# Designing an antibody against a Lactococcus prophage protein

A tyrosine stands out on a helix of this Lactococcus prophage protein, and side chains from both chains of the starting antibody Fv gather around it. Nearby lie charged residues and a largely hydrophobic patch.

Target: MIEDINLKNAEISAILTMVFDEIQGIYNLEEENRNYELNRLKDSLTVSLYMMDERVKEINKIAGLIMNAEVQKG

Starting design: VH: EVQLVESGGGLVQPGGSLRLSCATSGFTFTDYYMSWVRQAPGKGLVWIGEVEGDLGYANYTPSLKDQFTISRDNAKNTLYLQMNSLRAEDTAVYYCTRYKMYVEGGKPTLNPYWGQGTLVTVSS VL: DIQMTQSPSSLSASVGDRVTITCRASQDVTFLLNWYQQKPGKAPKLLIYYANRLQSGVPSRFSGSGSGTDFTFTISSLQPEDIATYYCQQILRRPITFGQGTKLEIK

A model of the two together, with the target as the first chain:
Amino acid sequence: MIEDINLKNAEISAILTMVFDEIQGIYNLEEENRNYELNRLKDSLTVSLYMMDERVKEINKIAGLIMNAEVQKG
Amino acid sequence: EVQLVESGGGLVQPGGSLRLSCATSGFTFTDYYMSWVRQAPGKGLVWIGEVEGDLGYANYTPSLKDQFTISRDNAKNTLYLQMNSLRAEDTAVYYCTRYKMYVEGGKPTLNPYWGQGTLVTVSS
Amino acid sequence: DIQMTQSPSSLSASVGDRVTITCRASQDVTFLLNWYQQKPGKAPKLLIYYANRLQSGVPSRFSGSGSGTDFTFTISSLQPEDIATYYCQQILRRPITFGQGTKLEIK
């Protein structure tokens, strides 16, 4: 459904926004907090990228179903 | 297999100090964030803080930061909690816990483990 | 600090009922939310991690959903061994914080 695609895109956008916010925040930290946050961001970024990849793959699957339905009509 | 064993709990008077230990085995200690979480009798879970695996940088719940110090000895695979100026509200079971955020085999993983806890009672 | 508010604080349900517990974060935590089960005298046990992923060895009647600030934990058919207190936990920002807990009892 188109609604499912919109939901997955919104979820990807939310994750991207949080990653950008984390990166922007690091520049203003004191050294000890910066090193801690860099290590934490490294760990959480890998998981966040995987979560986004899952949503992209689900979007591609739904788009494929939509395209197959259009081909069968046409 | 994986073990996290807390020790050092007991009865302590108000204003006193206590050091808790968490002996670990069965995993690569330096790969994991190690944390202390406490639970007062009949109450919820409160994160005290954590220490990262390699360089030992720590972060704390701000209201507890002046009272508690978390450290790790990577040579002994042991996590410590130094508690100072203890008060009655610090009476709780103290849990040692680990986690690691990573992706393995294409699947995001957290891999947490909790010790059995050690009771600290602060009473006159 | 991100406050986690669970609803309800306690509930009673019958064996076989569908049970739903909600967790609301005061700030967006994306998908970095976990659900724990704790039985009396025991350490918490992870059931659901990253909002909707079932931990290995956990029965499939347990599930989680949601993202951002609103999360739901569901037991599809309550069993007697599910009597416990349930906690949500966010792990996006420090300090790591837990919900206040939901005590689940059998009628």

All structures and binding outcomes here are computed, and none is measured. HC and LC mark the antibody's heavy and light chains, each numbered sequentially. Every variant is built on the running best and compared with it.

## HC E50R and HC E52K

Q: In CDR-H2, HC Glu50 hydrogen-bonds to and lies against target Tyr36, while HC Glu52 grazes target Asn39. What if both turn positive?

A: Predicted affinity falls, and no reliable pose emerges. Positive charge near target Arg40 may be unwelcome, though neither substitution can be blamed individually.

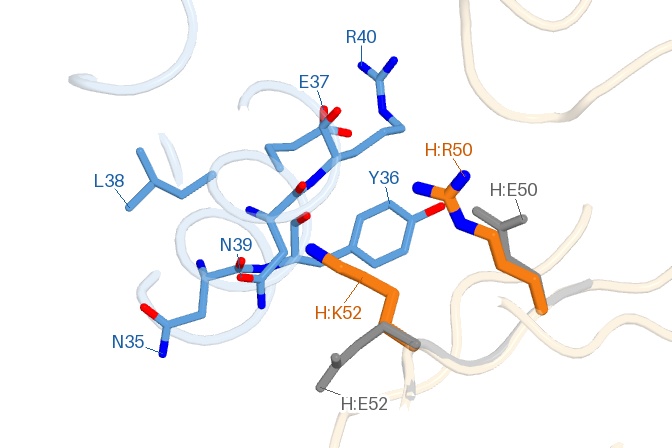
HC E50R and E52K, overlaid on the earlier pose near target Tyr36, Asn39 and Arg40, with old side chains gray, new ones orange and target residues blue. Each close-up shows one of several predicted models, with close polar atoms joined by dashes; only those that persist from model to model count as bonds in the text.

## HC Y33D and LC F31W

Q: HC Tyr33 in CDR-H1 hydrogen-bonds to the target's Arg40 backbone, and LC Phe31 in CDR-L1 rests on target Glu11, Ile15 and Arg55. How do aspartate and tryptophan fare?

A: The pair is predicted to impair binding, and the pose is uncertain. Aspartate may be too short, or tryptophan too bulky.

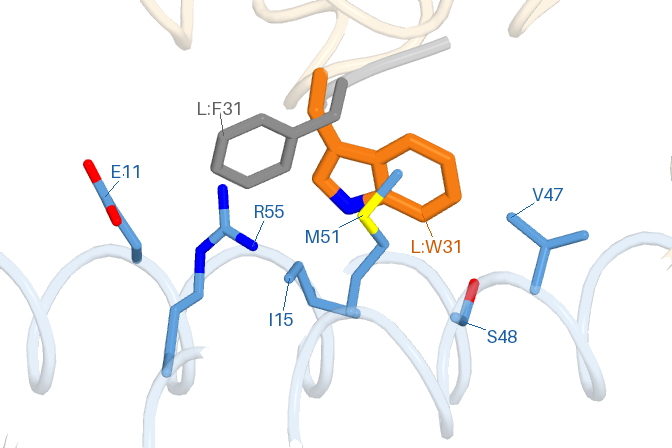
LC F31W among target Glu11, Ile15, Met51 and Arg55.

## HC V103I and LC F31H

Q: HC Val103 in CDR-H3 contacts target Thr46 and Tyr50. What if it grows to isoleucine while histidine replaces LC Phe31 beside target Ile15?

A: This variant is predicted to bind more weakly, with no dependable pose. A polar ring may suit Ile15 poorly, but the isoleucine could also contribute.

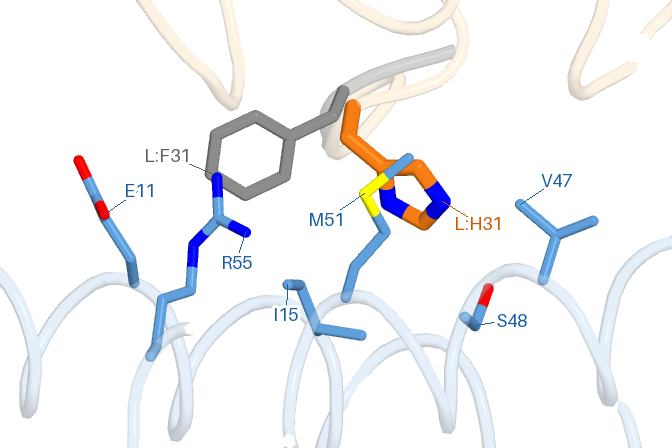
LC F31H among target Glu11, Ile15, Met51 and Arg55.

## LC L32Y

Q: LC Leu32 in CDR-L1 only brushes target Val47. What does tyrosine do here?

A: Predicted binding is improved, and this becomes the running best. The ring settles on target Val47, and the tyrosine hydrogen-bonds to target Ser48 and the Ser44 backbone. Added reach and a polar tip probably suit this mixed surface, although HC Met101 loses its contact with Val47.

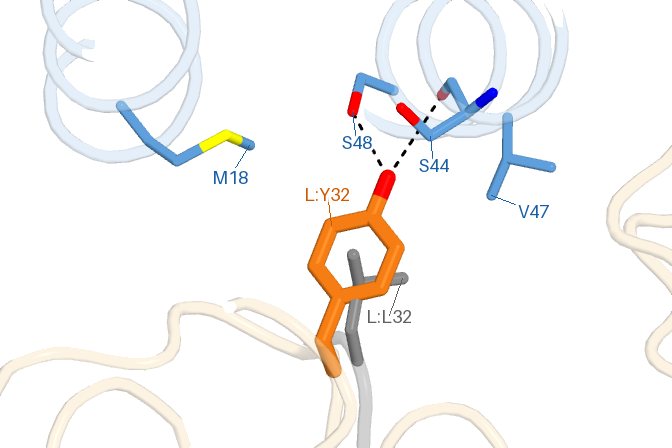
LC L32Y with target Met18, Ser44, Val47 and Ser48.

## HC E52D

Q: HC Glu52 hardly reaches target Asn39. Does a shorter acid make a difference?

A: Predicted binding is essentially unchanged, so the running best stays. Both the aspartate and HC Tyr33 gain hydrogen bonds to Asn39, while HC Tyr57 leaves target Glu32. The new bonds may merely replace bonds to water.

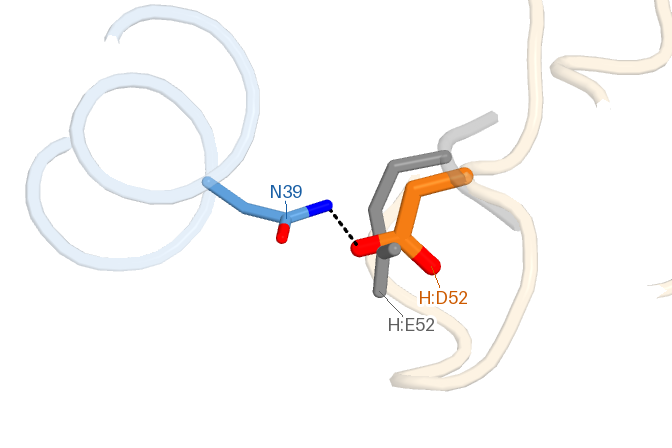
HC E52D beside target Asn39.

## HC Y102F and LC T30I

Q: HC Tyr102 in CDR-H3 skims target Val47, and LC Thr30 in CDR-L1 sits on target Ala14 and Ile15. What if both become more hydrophobic?

A: Predicted affinity falls. Phenylalanine still only skims Val47. Isoleucine adds target Met18, but LC Tyr32 loses its hold on target Val47 and the Ser44 backbone, suggesting that the pair shifts CDR-L1.

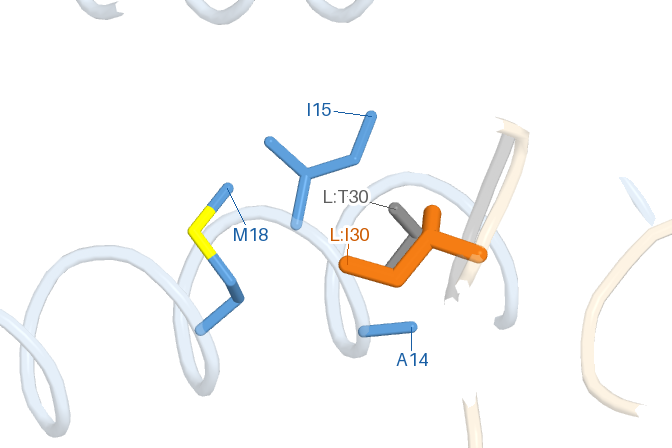
LC T30I with target Ala14, Ile15 and Met18.

## LC F31Q

Q: LC Phe31 now touches target Glu11, Ile15, Met51 and Arg55. Can glutamine serve this partly charged neighbourhood?

A: The substitution is predicted to be damaging, and the pose cannot be trusted. Alongside the paired tryptophan and histidine variants, this suggests a preference for a nonpolar ring of phenylalanine's size.

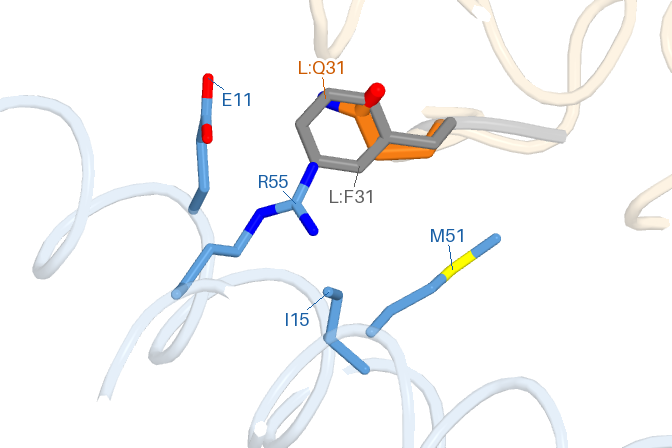
LC F31Q with target Glu11, Ile15, Met51 and Arg55.

## HC Y102G and LC Q55E

Q: HC Tyr102 makes only glancing contact with target Val47, and LC Gln55 in CDR-L2 has no lasting contact. What follows from glycine and glutamate?

A: The pair is predicted to be advantageous, and both are carried forward. Neither engages the target further. LC Phe31 trades target Glu11 and Arg55 for Val47 and Ser48, and HC Pro108 reaches target Met51. The benefit seems indirect and cannot be assigned to either substitution.

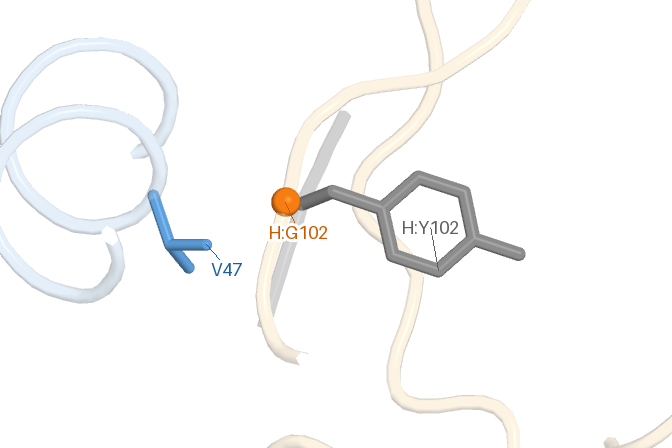
HC Y102G beside target Val47.

## LC Y50L

Q: LC Tyr50 in CDR-L2 covers target Val47 and Met51. Can leucine do the same job?

A: Predicted binding is reduced. Leucine scarcely reaches either residue, and LC Phe31 and HC Pro108 lose contact with Val47 and Met51, respectively. The broad ring probably supplies coverage that hydrophobicity alone cannot.

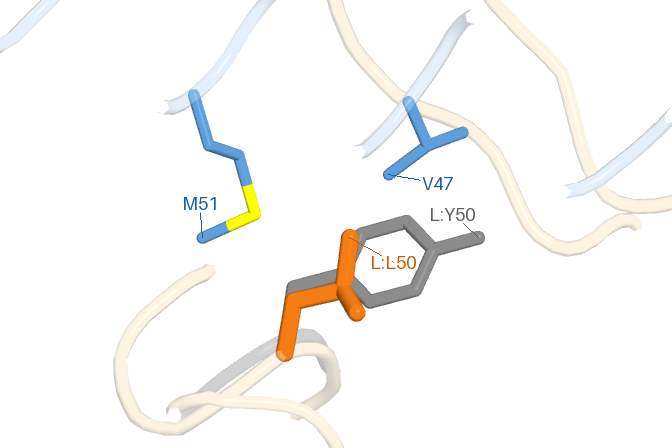
LC Y50L with target Val47 and Met51.

## HC E50F

Q: HC Glu50 both touches and hydrogen-bonds to target Tyr36. How does an aromatic partner compare?

A: Predicted affinity falls sharply. Phenylalanine still touches Tyr36 but cannot form the hydrogen bond, and HC Asn59 loses contact with that ring. Salt bridges gained elsewhere do not compensate. Together with the earlier arginine variant, this points to a need for an acidic hydrogen-bond acceptor.

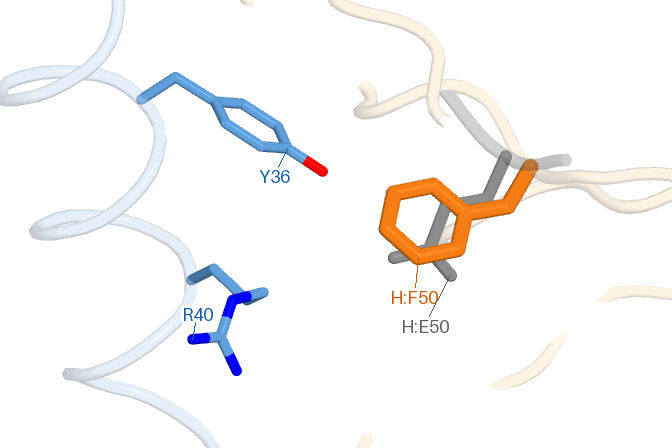
HC E50F with target Tyr36 and Arg40.

## HC A58P and HC M101W

Q: HC Ala58 in CDR-H2 brushes target Tyr36, and HC Met101 in CDR-H3 lies along target Asp43 and Ser44. What do proline and tryptophan bring?

A: The variant is predicted to bind far more weakly. Tryptophan adds target Val47, but HC Tyr57 loses target Glu32 and Asn35, and HC Tyr33 no longer lies against target Arg40. Proline may distort its loop, or tryptophan may displace the heavy chain.

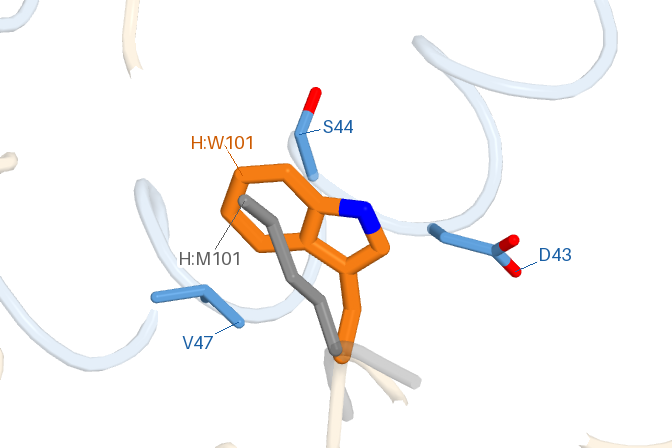
HC M101W with target Asp43, Ser44 and Val47.

## HC E52G

Q: HC Glu52 still just grazes target Asn39. What if its side chain goes altogether?

A: The substitution is predicted to be tolerated, without displacing the running best. Glycine makes no stable contact, and HC Tyr57 moves from target Asn35 toward Asn33. As with aspartate, this side chain appears to matter little.

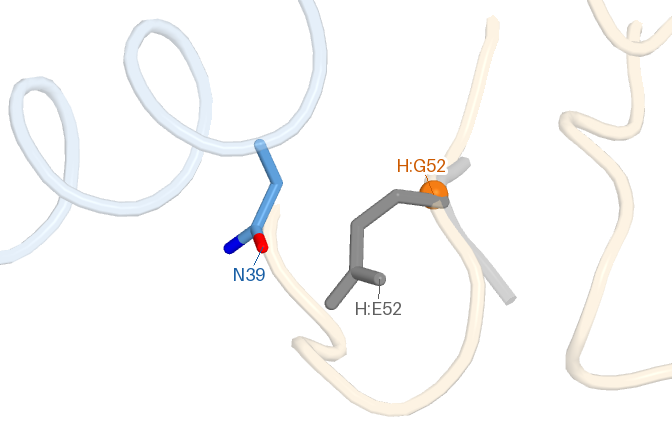
HC E52G near target Asn39.

## HC E52D and LC L92I

Q: Aspartate again replaces HC Glu52 near target Asn39, while LC Leu92, resting on target Met18 from CDR-L3, becomes isoleucine. What is the combined effect?

A: Predicted affinity rises, and both substitutions join the running best. Aspartate hydrogen-bonds to Asn39. Isoleucine keeps Met18, and its backbone hydrogen-bonds to target Arg40, as leucine's did in the starting design. HC Lys100 gains a salt bridge to target Asp43. Since E52D alone was neutral earlier, isoleucine is the likelier contributor, though it is never tested alone.

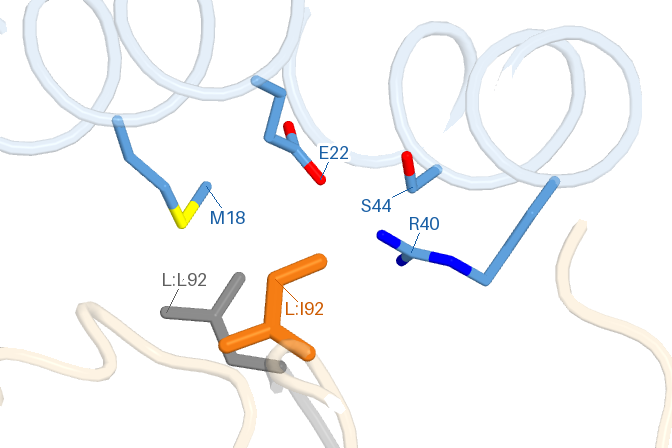
LC L92I with target Met18, Glu22, Arg40 and Ser44.

## HC L55G and HC K100S

Q: HC Leu55 in CDR-H2 has no persistent contact. HC Lys100 in CDR-H3 pairs with target Asp43 and lies near target Lys42. What if both shrink?

A: The variant is predicted to bind more tightly and becomes the running best. Neither new residue holds the target, and hydrogen bonds to target Asn35 and Asn39 disappear. HC Tyr33, however, gains contact with target Tyr36 and Asn39 and bonds to the Tyr36 backbone. That closer fit, or relief of repulsion from Lys42, may outweigh the lost salt bridge.

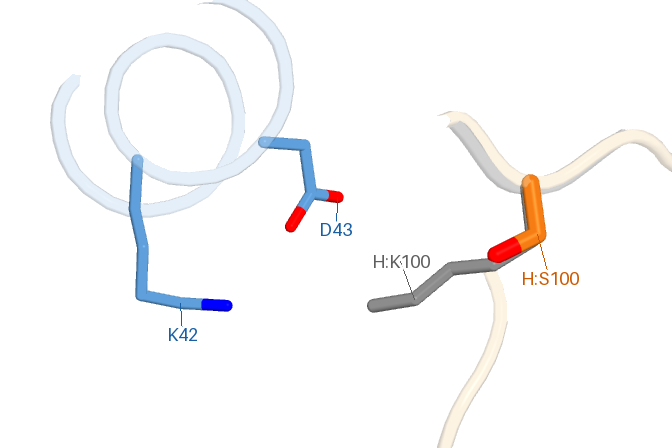
HC K100S near target Lys42 and Asp43.

## LC T30V and LC R94W

Q: LC Thr30 touches target Ala14, Ile15 and Met18, while LC Arg94 in CDR-L3 lies against target Arg40 despite their like charges. How do valine and tryptophan compare?

A: Together they are predicted to impair binding. Valine loses Ala14, tryptophan finds no steady partner, and LC Ile92 loses its backbone bond to Arg40. These losses may outweigh a new salt bridge between HC Glu50 and Arg40.

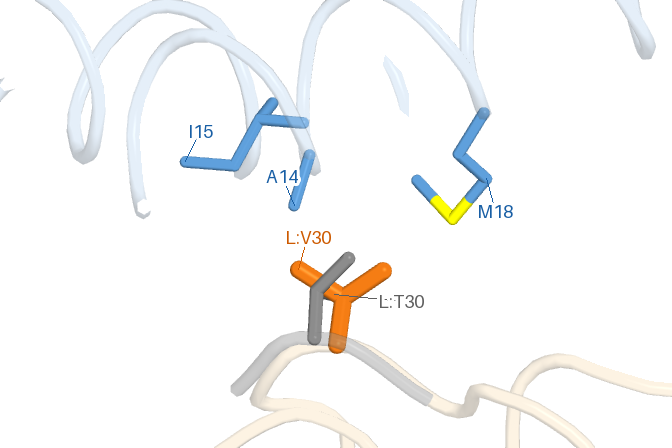
LC T30V with target Ala14, Ile15 and Met18.

## LC Y50R

Q: LC Tyr50 still spans target Val47 and Met51. Can arginine take its place?

A: Predicted binding is greatly reduced, with no credible pose. Like leucine, arginine lacks the ring, and it probably also brings charge onto a hydrophobic surface.

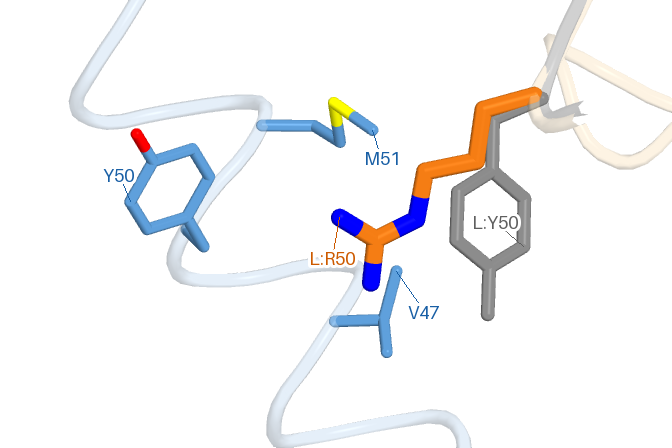
LC Y50R, overlaid on the earlier pose with target Val47, Tyr50 and Met51.

## The overall best design

The best design carries HC E52D, L55G, K100S and Y102G with LC L32Y, Q55E and L92I. It is predicted to bind far more tightly than the start, with a confidently modelled interface.

Final design: VH: EVQLVESGGGLVQPGGSLRLSCATSGFTFTDYYMSWVRQAPGKGLVWIGEVDGDGGYANYTPSLKDQFTISRDNAKNTLYLQMNSLRAEDTAVYYCTRYSMGVEGGKPTLNPYWGQGTLVTVSS VL: DIQMTQSPSSLSASVGDRVTITCRASQDVTFYLNWYQQKPGKAPKLLIYYANRLESGVPSRFSGSGSGTDFTFTISSLQPEDIATYYCQQIIRRPITFGQGTKLEIK

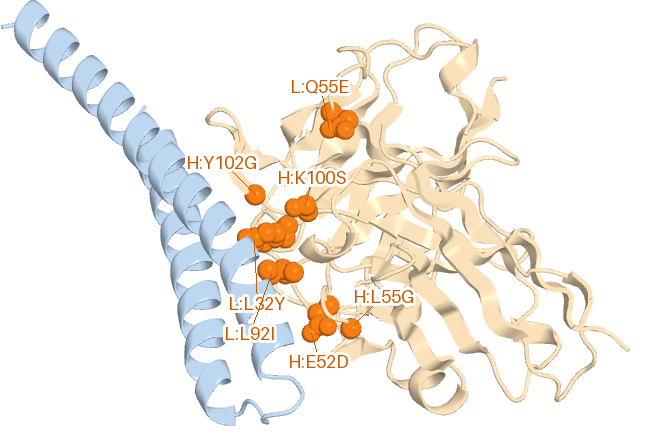
The whole final complex, with the target pale blue, the binder pale orange and side chains that differ from the start as orange spheres.

## What this target wants

Around target Tyr36 and Arg40, the predictions favor an acid at HC position 50, supported by HC Tyr33, Tyr57 and Asn59. Across target Ile15, Val47 and Met51, they favor aromatic cover from LC Phe31 and Tyr50, with LC Tyr32 also hydrogen-bonding to target Ser44 and Ser48. LC Thr30 and Ile92 meet target Met18, LC Arg53 pairs with target Glu54, and HC Val103, Gly106 and Pro108 hold target Tyr50.

HC position 52 accepts either acid or glycine. Small residues suit HC positions 55, 100 and 102, on evidence from paired substitutions only.

The predictions argue against losing the acid at HC position 50 or the rings at LC positions 31 and 50. Paired variants also caution against tryptophan at HC position 101 or LC position 94, proline at HC position 58, and replacing LC Thr30 with a hydrophobic residue. A new contact is no guarantee of better predicted binding, especially when neighbouring ones are lost.